Tuning a helical minibinder against a barstar-domain protein

The most distinctive residue at this site is a tryptophan in a target loop, with an arginine as its neighbour and an aspartate-bearing helix nearby. The target is a barstar (barnase inhibitor) domain-containing protein from Betaproteobacteria, and the binder is a helical miniprotein of 76 residues. Every structure and every change in binding described here comes from computation, with nothing measured at the bench.

Target sequence: MSTSTAPRPLTALLADLSRAGVRPLPPGSAERLAAAASQIGFSCARIDLGDCEDKAALLARIATALAFPRWFGHNWDALADCLGDLGWHPAKGHVLLLEHAGSFRERHTEDFETLLAILRESAALWAGEQLAFWAFVDLSGPDAG

Starting binder: MTKEEKREILEELEKIDRELSKIRKAANRIARRLQRLLIENGNDEEISEKLIKIREILRIIYGAQEAVYDIKDELA

A model of the two together, with the target as the first chain:
Amino acid sequence: MSTSTAPRPLTALLADLSRAGVRPLPPGSAERLAAAASQIGFSCARIDLGDCEDKAALLARIATALAFPRWFGHNWDALADCLGDLGWHPAKGHVLLLEHAGSFRERHTEDFETLLAILRESAALWAGEQLAFWAFVDLSGPDAG
Amino acid sequence: MTKEEKREILEELEKIDRELSKIRKAANRIARRLQRLLIENGNDEEISEKLIKIREILRIIYGAQEAVYDIKDELA
């Protein structure tokens, strides 16, 4: 049997609510995921963490990428609240791409783990509403190999 | 304006902001429900029209919270 299952198009993957959530960001995939999100009416926020110095910079980059309102409180609880809202940023679904996180994860491990917990909580909230929330996160780093 | 008067106004603005946040969350629940129904039912015109209206309500609430933020910033 030489019939093989063709790789699913990224658009079909993103639309699959059963798989939506926090996932590793495959190397070199950010542009393809952003394009696929756009094709199906999903928002796509790219958050570059390559030179991110601390928690405050992390929160500011997320706020900028998702156009958080100026009343955003710049703390973890405020982040979770805004990620569970996103009504100022309407879309059929939401995709976050956290890129180049290795140095931040190594230097700010607790903050990075808190971020992941909030992203998982947000994905669960959106899944409970049967709407897609994806966070593709660079889980690789110097130590993760 | 005295320091105490400023503090009292800021406290009332915080109360307004909390109420706006409650209304915002309720409106968002409706918007998400309508968005889900639209996905499930295709391009249903009645659902789409209601979603547009609830998003207009959200826009007004976000604008009100922005105005509250601006007043607080000017008083600082």

That tryptophan is the target's Trp71, and in the starting model the binder's Arg24, Tyr62, Gln65 and Tyr69 gather around it. The binder's first helix runs past the target's Asp81, Gly84 and Asp85 toward Trp126, Glu129 and Leu131. Its second helix covers the target loops bearing Arg70, Trp88 and Pro90. Each candidate carries one mutation and is compared with the incumbent, the best design so far.

The first candidate, R36A, is predicted to improve binding. Arg36, on the binder's first helix, hydrogen bonds to the backbone of the target's Glu129 and lies against Gln130. Alanine gives up the hydrogen bond but keeps Gln130 and reaches Leu131, which the binder's Gln35 now touches too. A small side chain may let this part of the helix settle against the leucine. R36A becomes the incumbent.

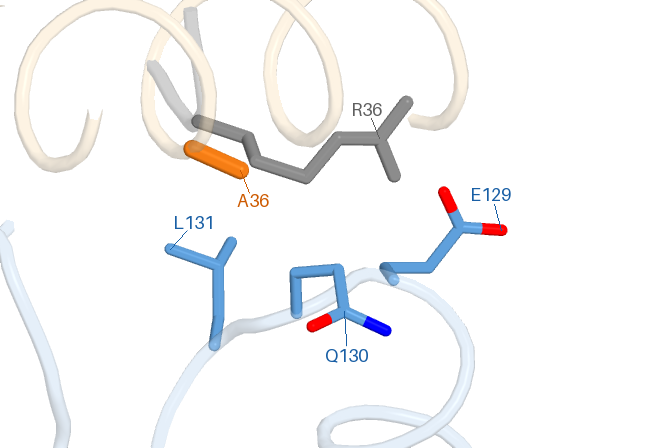
R36A beside the target's Glu129, Gln130 and Leu131, with the old side chain gray, the new one orange and target residues blue. In every panel, a dashed line is a polar contact in that particular model; the text follows the consensus of the predictions, so the two can differ.

R24Q is predicted to destabilize the complex severely. In the incumbent, Arg24 of the first helix rests on the target's Trp71 and forms a salt bridge with Asp85. Glutamine manages a hydrogen bond to Asp85 but has no charge and leaves the indole, and the binder's Tyr62 and Glu66 also lose contacts. Arginine probably suits this spot because it can serve an aromatic ring and a carboxylate at once.

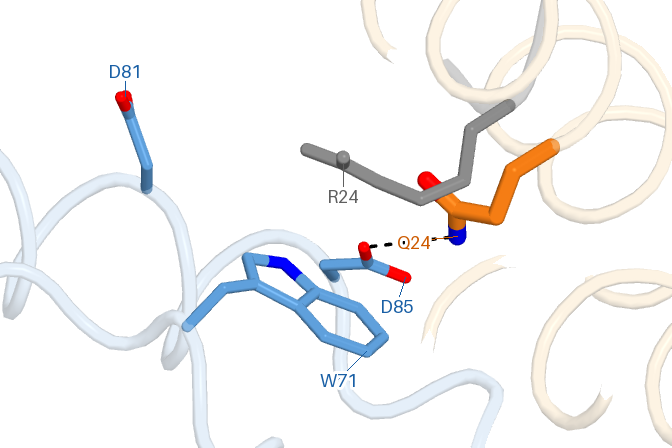
R24Q with the target's Trp71, Asp81 and Asp85.

With R32F, the design is expected to bind far worse. Arg32, further along the same helix, hydrogen bonds to the backbone of the target's Gly84 while lying across Trp126, Glu129 and Leu131. The phenylalanine variant cannot be placed reliably on the target, so its contacts are unknown. A rigid ring with no hydrogen bond donor is plausibly a poor substitute.

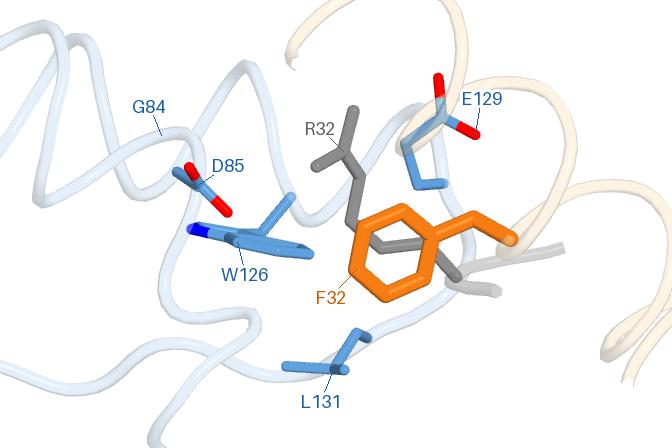
R32F with the target's Gly84, Asp85, Trp126, Glu129 and Leu131.

D70E is predicted to be neutral. On the binder's second helix, aspartate and glutamate both form a salt bridge with the target's Arg70, so the extra methylene seems easy to accommodate. A new hydrogen bond from the binder's Tyr62 to the backbone of the target's Trp88 brings no evident benefit, and the incumbent stays.

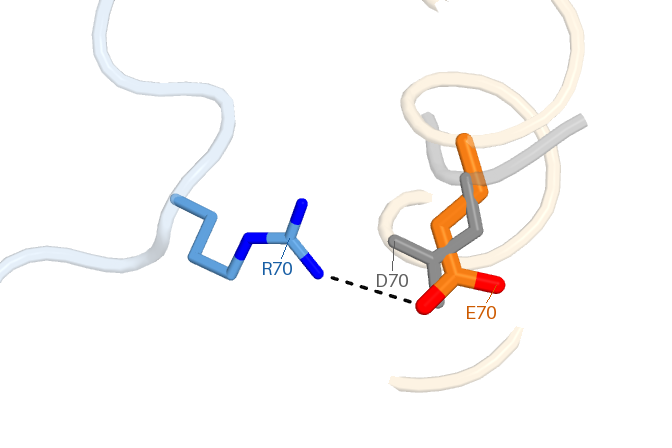
The binder's D70E next to the target's Arg70.

R24A is predicted to be strongly deleterious. A methyl group can supply neither the arginine's cover for the target's Trp71 nor its salt bridge with Asp85. No trustworthy bound arrangement emerges, consistent with the binder's Arg24 acting as an anchor.

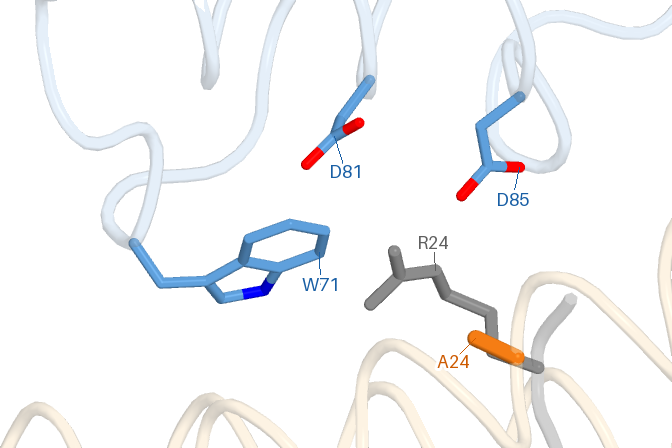
R24A with the target's Trp71, Asp81 and Asp85.

E66W is predicted to impair binding greatly. Glu66, on the binder's second helix, lies along the target's Arg70, pairs with its charge and hydrogen bonds to its backbone. Tryptophan could in principle stack with an arginine, but the model finds no convincing way to dock this variant. Losing the carboxylate, adding bulk, or both may be responsible.

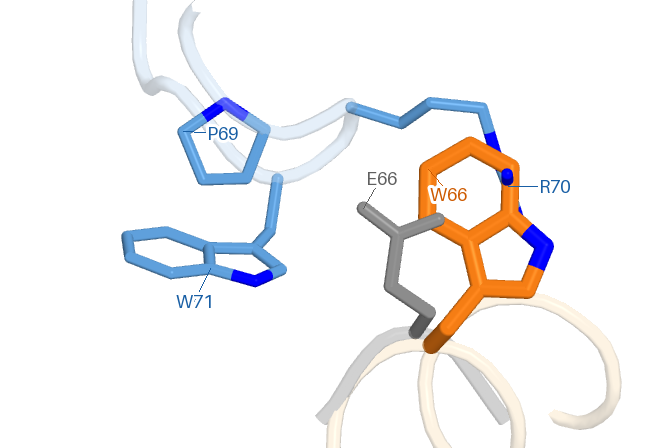
E66W, laid onto the earlier design's pose, with the target's Pro69, Arg70 and Trp71.

For R33E, the prediction is worse binding. The binder's Arg33 only grazes the target's Glu129, and glutamate makes no persistent contact. The binder nevertheless moves: its Arg32 leaves the target's Trp126 and Leu131 for Leu125, and its Gln35 loses Lys92. Fresh contacts with the target's Asp81 and Asp85 do not compensate. Repulsion from Glu129 could explain why so peripheral a residue matters.

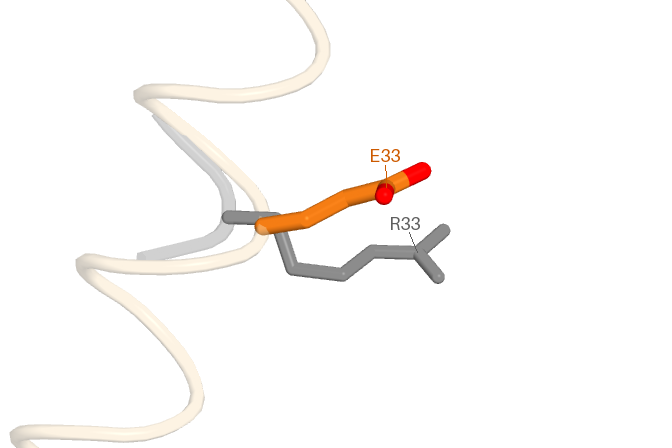
R33E, with the old binder laid onto the new pose and no target residue near enough to draw.

R32I is predicted to be highly destabilizing. Isoleucine still meets the target's Trp126, Glu129 and Leu131, but cannot make the arginine's hydrogen bond to Gly84. Nearby, the binder's Asn28 draws closer to the target's Asp85, while its Gln35 trades Lys92 and Leu131 for the backbone of Ala91. Nonpolar contact alone appears insufficient at position 32.

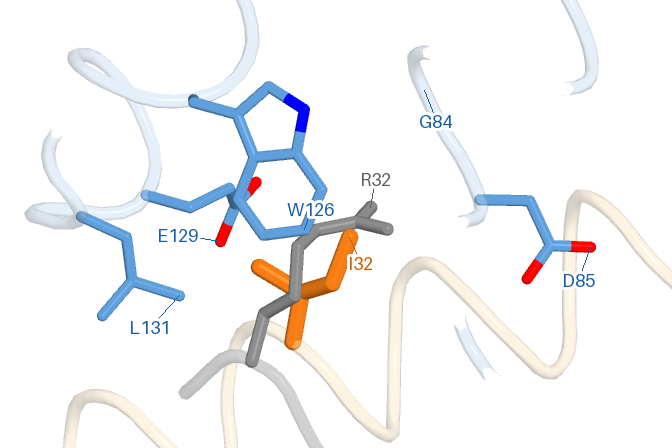
R32I with the target's Gly84, Asp85, Trp126, Glu129 and Leu131.

The R24Y candidate is predicted to bind much worse, and its position on the target is uncertain. Tyrosine offers a ring for the target's Trp71 and a hydroxyl for Asp85, but no salt bridge. Like glutamine and alanine, it lacks the arginine's positive charge, the simplest explanation common to all three.

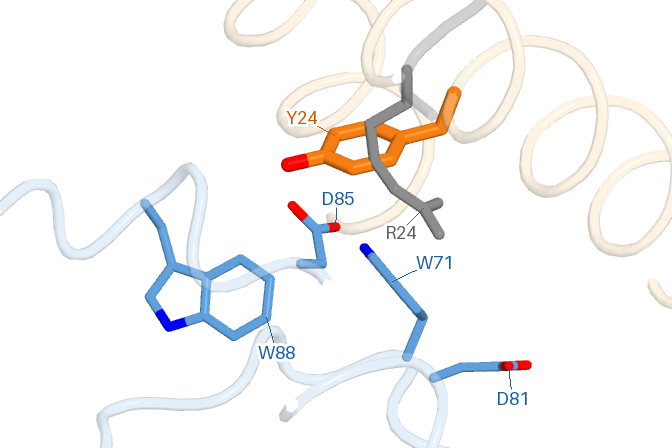
R24Y with the target's Trp71, Asp81, Asp85 and Trp88.

R32K is predicted to stabilize the complex substantially. Lysine preserves both the hydrogen bond to the target's Gly84 backbone and the contacts with Trp126, Glu129 and Leu131. The gains lie elsewhere: the binder's Asn28 adds packing and a backbone hydrogen bond with the target's Asp85, and its Glu66 reaches Trp71. A slimmer charged tip may seat the binder better, though the contacts do not fully explain so large an effect. R36A+R32K is now the incumbent.

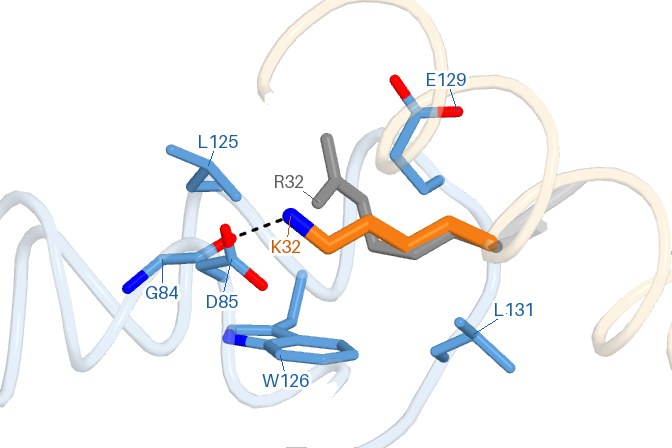
R32K with the target's Gly84, Asp85, Leu125, Trp126, Glu129 and Leu131.

D70S leaves predicted binding essentially unchanged and is not kept. The binder's Asp70 forms a salt bridge with the target's Arg70, whereas serine makes no lasting contact. With the glutamate result, this suggests the bridge is dispensable, perhaps because the binder's Glu66 already pairs with that arginine.

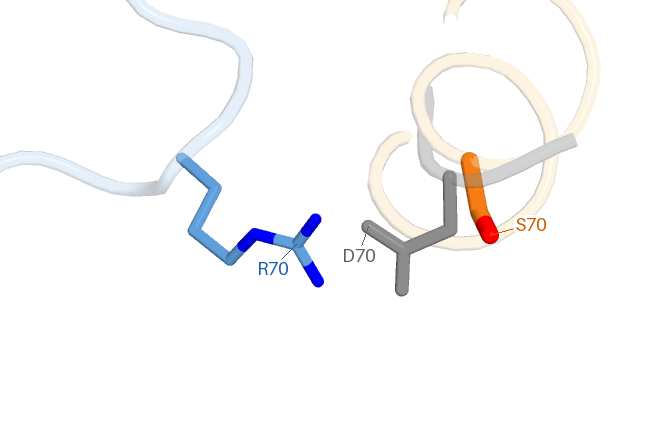
The binder's D70S next to the target's Arg70.

Q35M is also predicted to be neutral. Gln35, on the binder's first helix, lies against the target's Lys92 and Leu131, and methionine does the same. The amide therefore seems unnecessary, and the incumbent keeps its place.

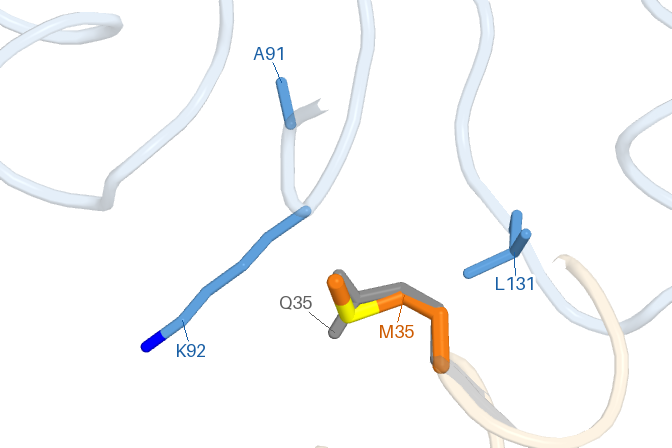
Q35M with the target's Ala91, Lys92 and Leu131.

K32V is predicted to impair binding sharply. Valine retains the target's Trp126 and Leu131 but loses Glu129 and the lysine's hydrogen bond to Gly84. The binder's Ala36 also comes away from the target's Gln130 and Leu131. As with isoleucine, a short, branched side chain apparently cannot replace a long one ending in a charged donor.

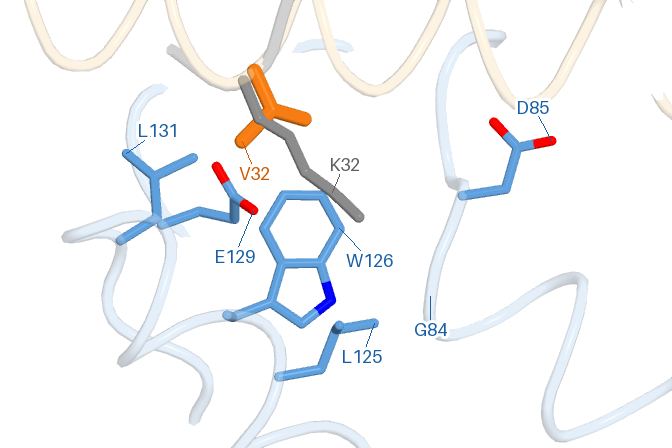
K32V with the target's Gly84, Asp85, Leu125, Trp126, Glu129 and Leu131.

E66K is predicted to be deleterious. The incumbent's Glu66 touches the target's Pro69, Arg70 and Trp71, with a salt bridge and a backbone hydrogen bond to the arginine. Lysine forfeits these and sets a positive charge beside that arginine. The salt bridge from the binder's Asp70 goes too, as repulsion might be expected to cause.

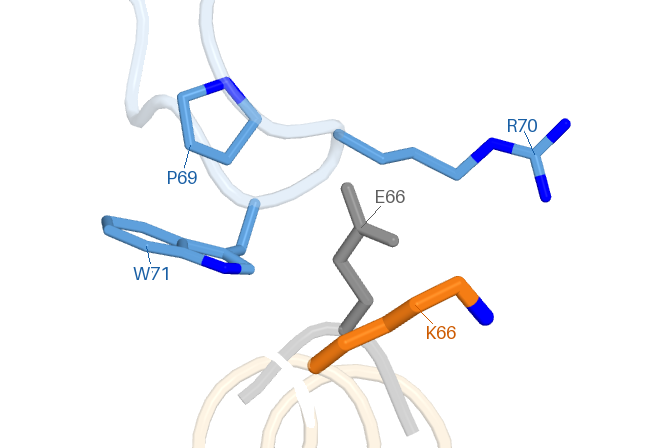
E66K with the target's Pro69, Arg70 and Trp71.

N28A is predicted to bind about as well as the incumbent, which remains. Asn28, on the binder's first helix, hydrogen bonds to both the side chain and backbone of the target's Asp85, while alanine merely touches that residue. Those bonds may do little more than replace bonds to water. This cautions against crediting them with the predicted gain from R32K.

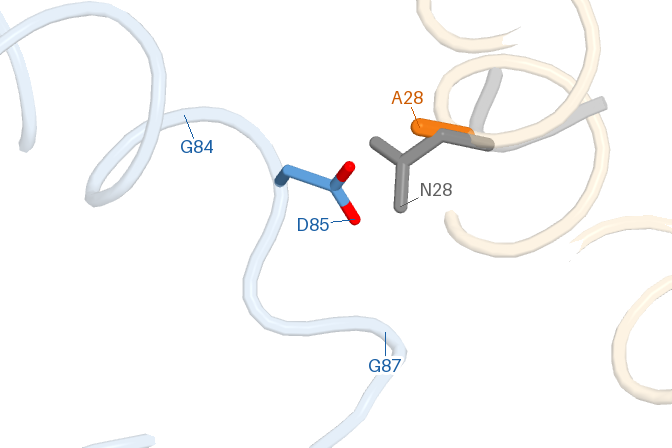
N28A with the target's Gly84, Asp85 and Gly87.

E66R is predicted to destabilize the complex. The new arginine lies against the target's Arg70 but loses the glutamate's salt bridge, backbone hydrogen bond and contacts with Pro69 and Trp71. A new contact between the binder's Arg29 and the target's Glu129 does not make up the difference. All three replacements at position 66 point to a preference for the carboxylate.

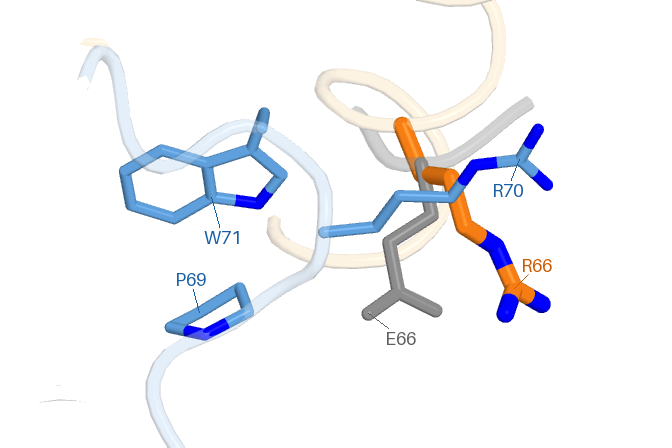
E66R with the target's Pro69, Arg70 and Trp71.

Q35L makes no appreciable difference to predicted binding and is not carried forward. Leucine keeps the glutamine's contact with the target's Leu131 but not Lys92, and the binder's Arg55 parts from the target's Pro90. Neither lost contact seems essential.

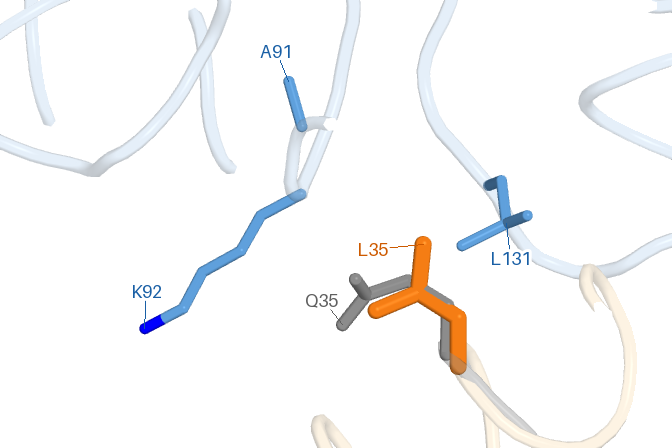
Q35L with the target's Ala91, Lys92 and Leu131.

Q35E is predicted to bind far worse. One might expect glutamate to pair with the target's Lys92, yet it holds on to neither Lys92 nor Leu131. Since glutamine, methionine and leucine are all tolerated, the charge is the likely problem, perhaps through the cost of stripping water from a carboxylate beside a leucine.

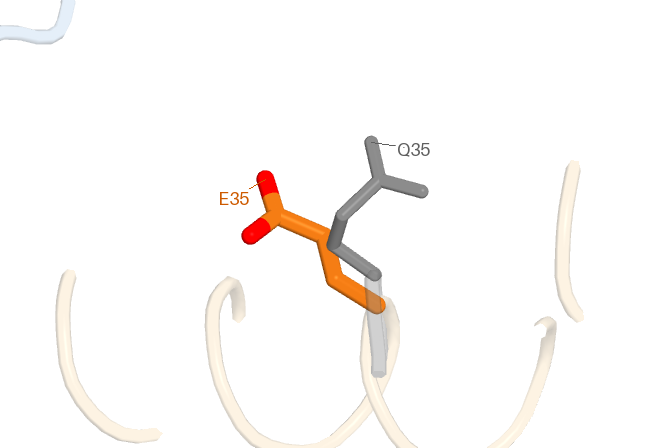
Q35E, with the old binder laid onto the new pose and no target residue near enough to draw.

The best design overall is R36A+R32K, which is predicted to bind far better than the starting binder and has a confidently modelled interface.

Final binder: MTKEEKREILEELEKIDRELSKIRKAANRIAKRLQALLIENGNDEEISEKLIKIREILRIIYGAQEAVYDIKDELA

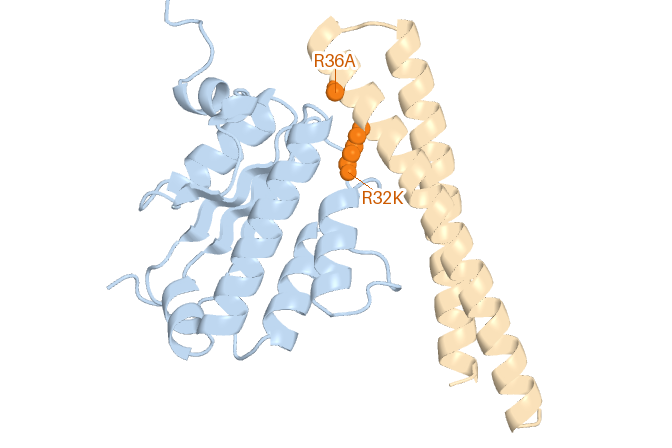
The final complex, with the target pale blue, the binder pale orange and the side chains changed by R36A+R32K as orange spheres.

The predictions favor a binder with three well-placed charges. Position 24 needs arginine, lying on the target's Trp71 and pairing with Asp85 and, in the final model, Asp81. Position 32 does best with lysine, which crosses the target's Trp126, Glu129 and Leu131 to reach the Gly84 backbone. Position 66 needs glutamate facing the target's Arg70. The binder's Tyr62, Gln65 and Tyr69 also surround Trp71 in the final model, but their importance is untested.

Around this core, the models prefer alanine to arginine at binder position 36 and an uncharged side chain at 35, while 28 and 70 accept the substitutions tried. They advise against uncharged replacements at 24, aromatic or branched nonpolar residues at 32, tryptophan or positive charge at 66, and glutamate at 33 or 35.